The target is a DUF2399 domain-containing protein from Thermoanaerobacterium.

Target sequence: MYTIFEEYRLIDTLESYFDKKLTSLLDMLYKNDTDIYYSGDFDPEGLQIAQRLFKRYPDRFHFWRYDVEDYIKALSDKTLFESRLKMIDKIDTVQLKPLTDKMRLLRKTGYQELIVDDIIKDVLAII

Starting nanobody, numbered sequentially rather than by an antibody scheme: DVQLVESGGGLVQPGGSLRLSCAASESISRFIQMAWYRQGPGEQRELVAVIYVSGSTYYADSVKGRFTISRDNAKNMVYLLMSNLRPEDTAVYYCNRNSNYPWGQGTQVTVSS

Predicted complex (target, then binder):
């Protein structure tokens, strides 16, 4: 699950992947100088989406409520076994390093829905 | 694009204080978050503090209790108040929209006797 916010629009999905339809929309928004904010689940898939978007839109993409403190608030009981932990080895974005380091230490996922109140407060403050 | 210009750095003795400023070329009222990063000699940039549009904040463990981030939307300014400075706080400090690229020039903070 992840949430994308851009120019007063919130895009939320329960999908664990990033399809071409959403990519085409974000490309159009990027071409028109729209800021894109990403918050997602704290797991290998969420991190891969975050890095993909960061690399694709470097000057218009912003991590949103996706830092170590947010991960700690969002901690779940779900264990990340070694094969899933290896998936985060592909994350080479410096801005994500504190988060991947903590995740390797704790070996737990986090759920974005556990920090939804923080996300709502930010949206309400901007509209 | 928005330009962010850092200032307020300098040479200070251990235990001293500095206030860094980040001036934006546009209104910051619509920025969901603003952040300070720092980069010491031979080190990678590290996140120092974040302030969200909601008013909530985040601090790295190394600065928690000593640094305070704030924003003034009316002046288009973000500040980092640094207290009880230590030699390990020596770095170039950058403000950023938490993944904004490219980085600005930064402002040098040197903590030395």
């Amino acid at each position: 699950m992840y949430t994308i916010f851009e120019e007063y629009r919130l895009i939320d999905t329960l999908e664990s992947y990033f399809d071409k339809k959403l990519t085409s929309l974000l490309d159009m928004l990027y071409k028109n100088d729209t800021d894109i904010y990403y918050s997602g689940d704290f797991d290998p898939e969420g991190l891969q989406i975050a890095q993909r978007l960061f690399k694709r839109y470097p000057d218009r993409f912003h991590f949103w409520r996706y830092d170590v403190e947010d991960y700690i608030k969002a901690l779940s009981d779900k264990t990340l076994f070694e094969s899933r932990l290896k998936m985060i080895d592909k994350i080479d974005t410096v801005q994500l390093k504190p988060l991947t380091d903590k995740m390797r230490l704790l070996r737990k996922t986090g759920y974005q829905e556990l920090i939804v109140d923080d996300i709502i407060k930010d949206v309400l403050a901007i509209i | 694009d928005v330009q962010l210009v850092e200032s307020g750095g300098g040479l200070v003795q251990p235990g001293g204080s500095l206030r860094l400023s980040c001036a934006a070329s546009e209104s910051i009222s619509r920025f969901i978050q603003m952040a300070w990063y720092r980069q010491g000699p031979g080190e990678q940039r590290e996140l120092v503090a974040v302030i969200y549009v909601s008013g909530s904040t985040y601090y790295a463990d190394s600065v928690k209790g000593r640094f305070t981030i704030s924003r003034d939307n009316a002046k288009n300014m973000v500040y980092l108040l640094m207290s009880n400075l230590r030699p390990e706080d020596t770095a170039v400090y950058y403000c950023n929209r938490n993944s904004n690229y490219p980085w600005g020039q930064g402002t040098q903070v040197t903590v030395s006797s």

All structures and binding effects described here are computed, and none has been measured.

## Mutant 1: positions 53 and 56

The binder takes tyrosine in place of Val53 and aspartate in place of Ser56, both in CDR2. Val53 rests against target Asp122 and Ala125, while Ser56 hydrogen-bonds to target Arg65. This mutant ranks far worse than the starting design, which remains the incumbent. No reliable complex emerges. Tyrosine may be too bulky for valine's space, though the swaps are judged together.

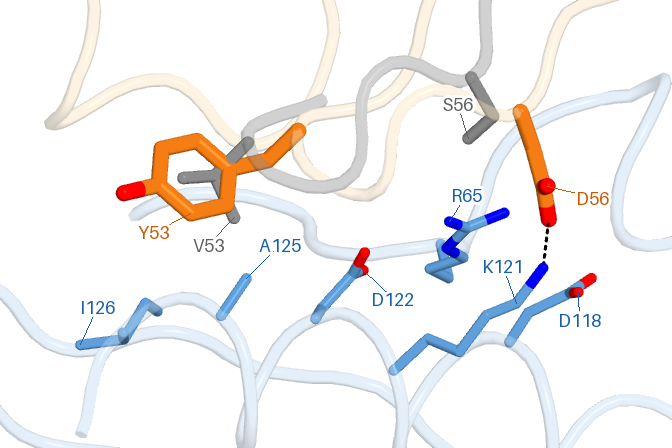
Tyrosine at 53 and aspartate at 56 near target Arg65, Asp122 and Ala125, with old side chains gray, new ones orange and target residues blue. Dashes in these pictures mark polar contacts in a single prediction; the description keeps to bonds found in a majority of the models.

## Mutant 2: positions 54 and 99

Threonine goes in place of Ser54, and arginine in place of Ser99 in CDR3. Ser54 hydrogen-bonds to target Arg65 and Asp122, and Ser99 grazes a target patch including Phe54, Phe61 and Phe63. The result is expected to be a weaker binder. Its placement is uncertain, so crowding by either larger side chain is only a guess.

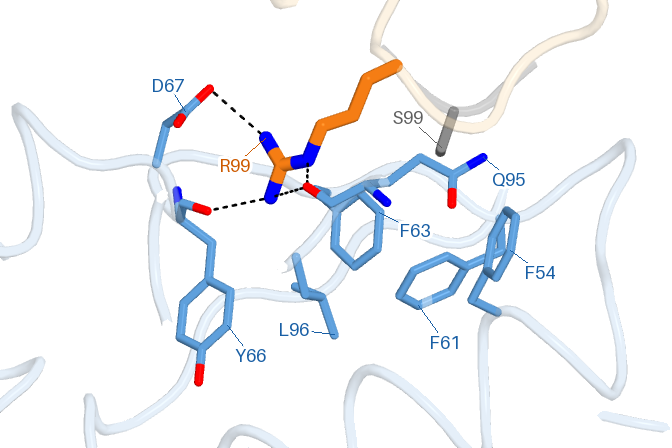
Arginine in place of Ser99, near target Phe54, Phe61 and Phe63.

## Mutant 3: positions 33 and 52

This mutant has alanine in place of Gln33 in CDR1 and valine in place of Tyr52 in CDR2. Gln33 hydrogen-bonds to the backbone of target Phe63. Tyr52 lies against target Arg65 and hydrogen-bonds to Asp67. The pair ranks far worse. No dependable binding geometry is found, perhaps because shortening both side chains removes too much support.

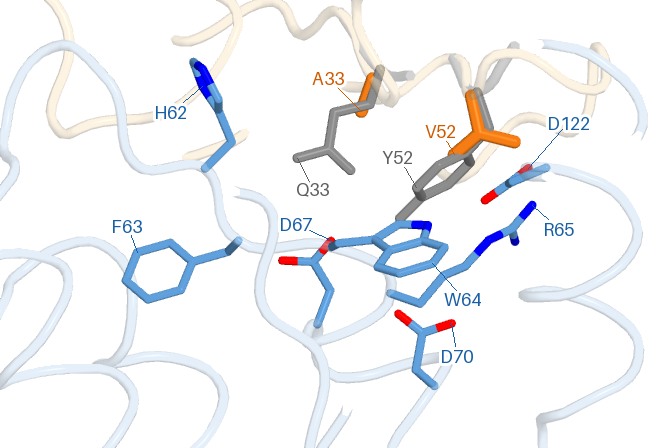
Alanine at 33 and valine at 52, overlaid on the incumbent's pose near target Phe63, Arg65 and Asp67.

## Mutant 4: position 56

Aspartate in place of Ser56 now comes alone, replacing the hydroxyl that bonds to target Arg65. It ranks better and becomes the incumbent. Asp56 forms salt bridges with target Arg65 and Lys121, which apparently outweigh repulsion from nearby target Asp118. Binder Gln33 also gains a hydrogen bond to the Arg65 backbone. In hindsight, tyrosine was the likely problem in the first mutant.

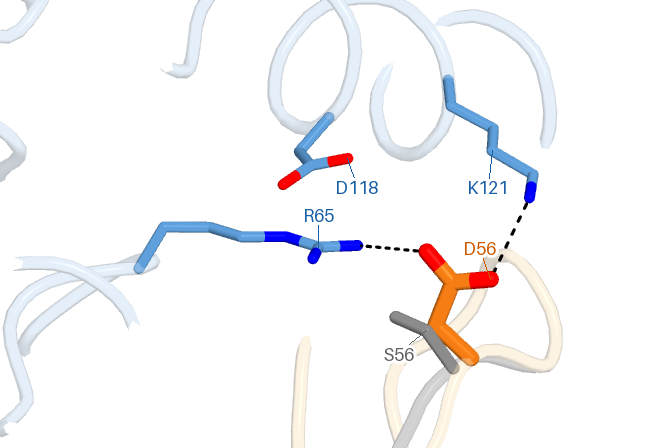
Aspartate in place of Ser56, with target Arg65, Asp118 and Lys121.

## Mutant 5: position 52

Next is aspartate in place of Tyr52, whose ring leans on target Arg65. A weaker binder is expected. Asp52 makes a salt bridge with Arg65 but sits near target Asp122, and binder Ile32 and Asn98 lose some packing. Repulsion and the missing ring may cost more than the bridge repays.

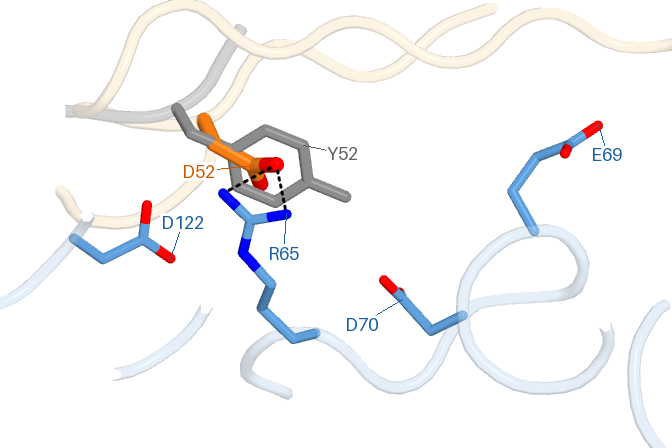
Aspartate in place of Tyr52, with target Arg65, Asp70 and Asp122.

## Mutant 6: positions 53 and 101

Arginine goes in place of both Val53 and CDR3's Tyr101. The valine touches target Asp122, Ala125 and Ile126, and the tyrosine touches target Pro58 and Asp59. Against the incumbent, this ranks far worse and yields no trustworthy pose. Both sites offer an acidic partner, but their partly nonpolar surfaces may suit a long, charged side chain poorly.

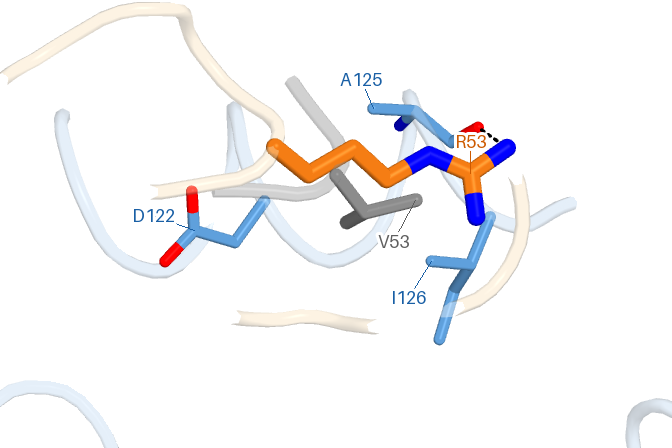
Arginine in place of Val53, with target Asp122, Ala125 and Ile126.

## Mutant 7: positions 31 and 99

The swaps are methionine in place of Phe31, a CDR1 residue that only brushes target Tyr37, and threonine in place of Ser99, which now contacts target His62. The mutant is expected to be a stronger binder, and both swaps carry forward. Met31 remains peripheral, while Thr99 adds contact with target Asp59 and a backbone hydrogen bond to target Gln95. Binder Glu26 gains a salt bridge to target Arg60. The contacts point toward threonine, but neither swap is isolated.

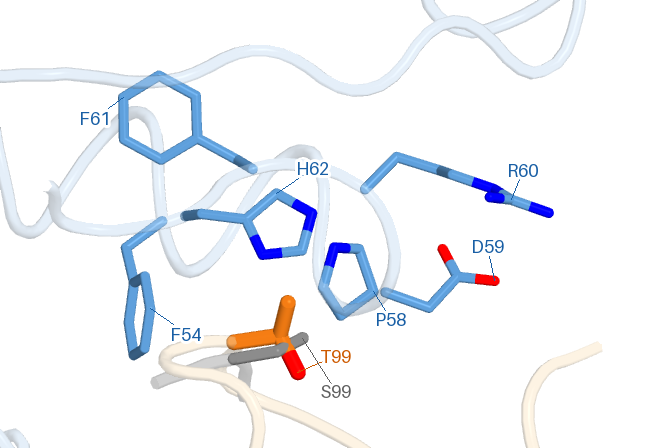
Threonine in place of Ser99, with target Asp59, Arg60 and His62.

## Mutant 8: positions 52 and 99

Here arginine stands in place of Tyr52, beside target Arg65, and serine in place of Thr99, which touches target Asp59 and His62. The combination ranks worse. Arg52 bridges to target Asp67, Glu69 and Asp70 but brings positive charge next to Arg65, while Ser99 loses the His62 contact. Either drawback could offset the new salt bridges.

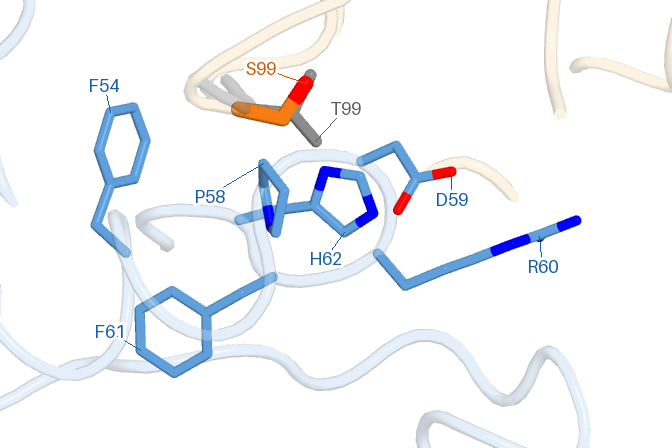
Serine in place of Thr99, with target Asp59 and His62.

## Mutant 9: positions 30 and 56

Isoleucine in place of Arg30 accompanies glutamate in place of Asp56. Arg30, in CDR1, bonds through its backbone to target Tyr37, and Asp56 bridges target Arg65 and Lys121. The prediction is a much weaker binder. Ile30 contacts target Ile126 instead, and Glu56 keeps Arg65 but trades Lys121 for target Lys73. The longer acid may fit less well, although the loss of Arg30 could also be responsible.

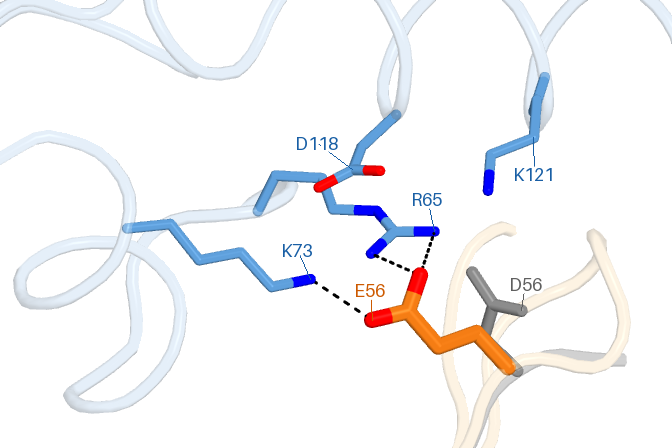
Glutamate in place of Asp56, with target Arg65, Lys73 and Lys121.

## Mutant 10: positions 52 and 101

This mutant puts tryptophan in place of Tyr52, against target Arg65, and methionine in place of Tyr101, against target Pro58. It ranks far worse. Both new residues keep those partners, and although binder Asp56 loses its packing against target Lys121, the contacts do not explain so large a drop.

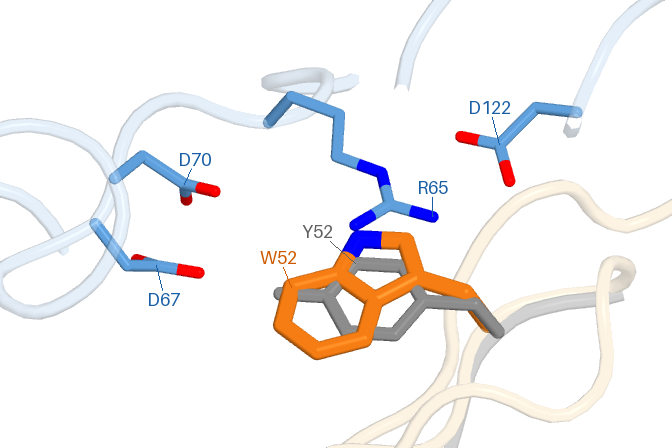
Tryptophan in place of Tyr52, with target Arg65, Asp67 and Asp70.

## Mutant 11: position 98

Proline goes in place of Asn98 in CDR3. The asparagine lies against target Phe63 and hydrogen-bonds to its backbone through both main chain and side chain. This is expected to be a much weaker binder. Pro98 keeps only the main-chain bond, and neighbouring Arg97 loses a backbone bond to target His62. Proline's rigid ring may strain the loop in this sequence context.

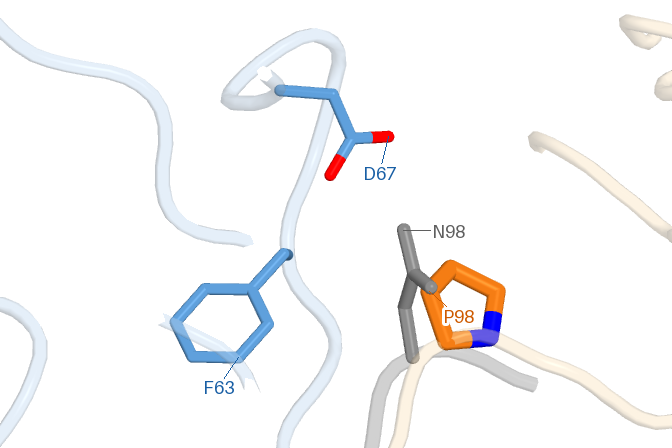
Proline in place of Asn98, with target Phe63 and Asp67.

## Mutant 12: positions 98 and 99

Proline in place of Asn98 returns with glycine in place of Thr99. Asn98 holds target Phe63, while Thr99 contacts target Asp59, His62 and Gln95. Together they rank better, giving a new incumbent. Pro98 keeps the main-chain bond and Gly99 makes little contact, but binder Asn100 gains hydrogen bonds to the backbones of target Phe54 and Tyr57. Since proline alone ranked far worse, glycine's flexibility probably lets the loop accommodate it.

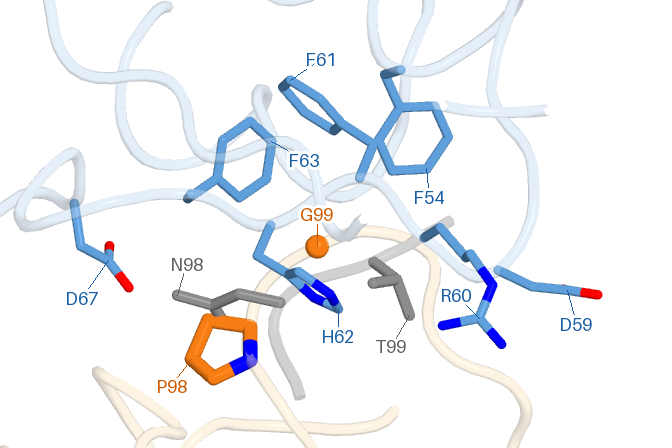
Proline at 98 and glycine at 99, with target Phe54, His62 and Phe63.

## Mutant 13: position 97

The swap is alanine in place of Arg97, a CDR3 residue that forms a salt bridge with target Asp35, hydrogen-bonds to target Tyr37 and rests on target His62. The mutant ranks far worse. Ala97 has no lasting contact, and binder Asn100 loses bonds to target Asp59 and Phe61, suggesting that arginine anchors the wider loop.

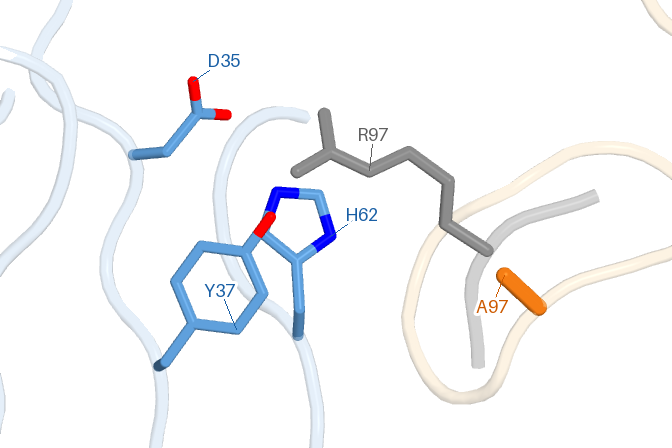
Alanine in place of Arg97, with target Asp35, Tyr37 and His62.

## Mutant 14: position 56

Asparagine in place of Asp56 changes the residue pairing with target Arg65 and Lys121 near Asp118. A much weaker binder is expected. Asn56 manages only a hydrogen bond to Arg65. Because the two side chains are similar in size, the negative charge is probably what matters.

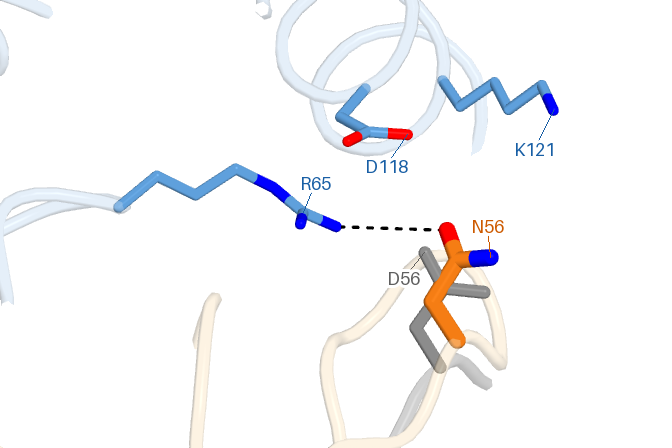
Asparagine in place of Asp56, with target Arg65, Asp118 and Lys121.

## Mutant 15: position 52

Phenylalanine in place of Tyr52 removes the hydroxyl from the ring lying on target Arg65. This ranks better and takes over as incumbent. Phe52 makes the same contact, so the contacts offer no explanation. Possibly the hydroxyl, no longer bonded to target Asp67, was costly to bury.

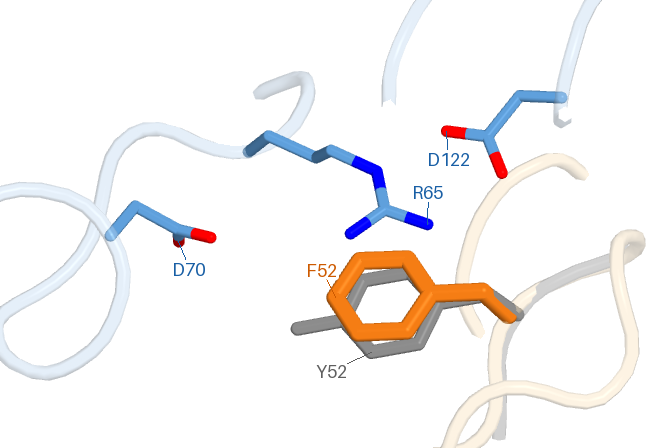
Phenylalanine in place of Tyr52, with target Arg65, Asp70 and Asp122.

## Mutant 16: position 54

Arginine goes in place of Ser54, which hydrogen-bonds to target Arg65 and Asp122 and touches Lys121. The outcome is a far worse ranking. Arg54 bridges to target Asp118 and Asp122 but lies near the positive Arg65 and Lys121, and binder Asp56 loses its Lys121 bridge. A small neutral hydroxyl seems better suited to these mixed charges.

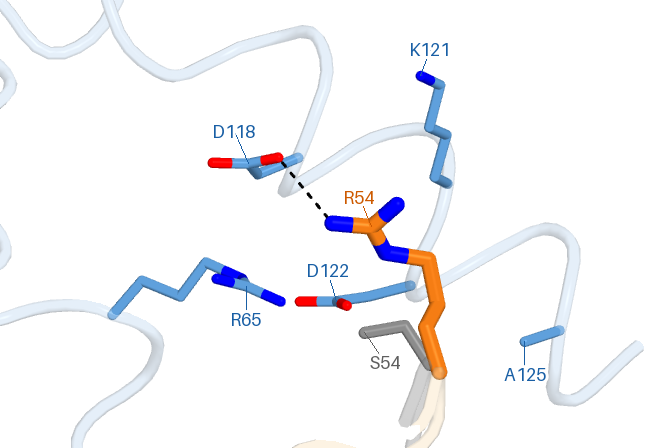
Arginine in place of Ser54, with target Arg65, Asp118, Lys121 and Asp122.

## Mutant 17: positions 97 and 98

Glutamine in place of Arg97 comes with asparagine in place of Pro98. Arg97 engages target Asp35, Tyr37 and His62, and Pro98 pairs with the backbone of target Phe63. This mutant is expected to be a much weaker binder. Asn98 adds a hydrogen bond to target Asp67, but Gln97 merely rests on His62. As with alanine, losing arginine's polar contacts is the likely cause.

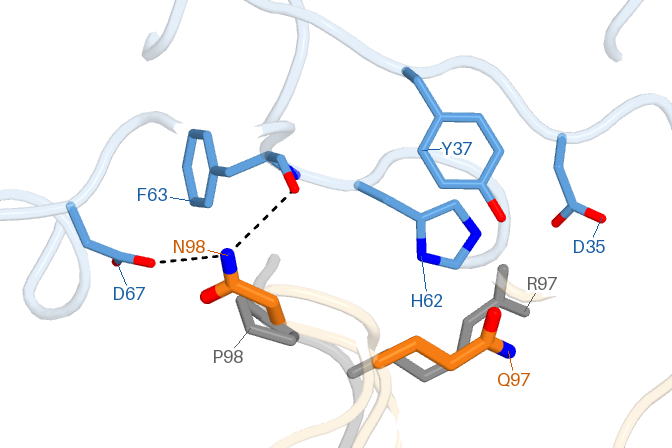
Glutamine at 97 and asparagine at 98, with target Asp35, Tyr37, His62 and Asp67.

## What the predictions favor

The best design overall is mutant 15, which carries Met31, Phe52, Asp56, Pro98 and Gly99. It ranks far better than the start, and its interface is modelled with confidence.

Final sequence: DVQLVESGGGLVQPGGSLRLSCAASESISRMIQMAWYRQGPGEQRELVAVIFVSGDTYYADSVKGRFTISRDNAKNMVYLLMSNLRPEDTAVYYCNRPGNYPWGQGTQVTVSS

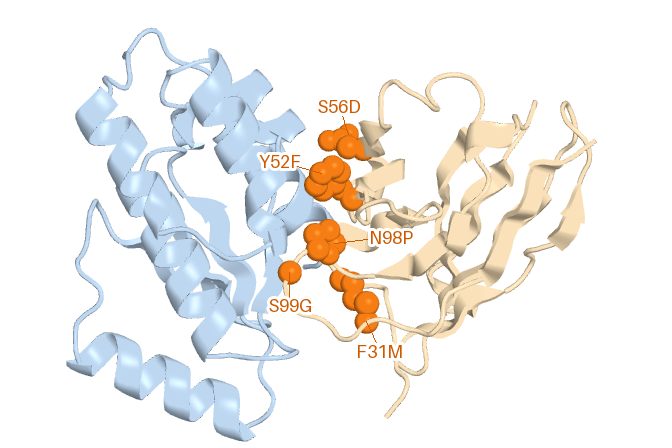
The final complex, with the target pale blue, the binder pale orange and side chains that differ from the start as orange spheres.

In CDR2, the predictions favor phenylalanine at 52 against target Arg65, compact valine at 53 against target Ala125 and Ile126, serine at 54 between opposite charges, and aspartate at 56 bridging target Arg65 and Lys121. In CDR1, nonpolar Ile32 and polar Gln33 both lie against target Trp64, though neither is tested alone.

In CDR3, they favor arginine at 97 for target Asp35, Tyr37 and His62, followed by proline and glycine together, with Asn100 bonding to the target backbone around Tyr57 to Phe61.

They argue against bulk at 53 or 54, charge at 52, a neutral residue at 56, removing Arg97, and proline at 98 beside threonine. An added salt bridge is not enough to improve predicted binding: nearby like charges and the contacts it displaces also have to be weighed.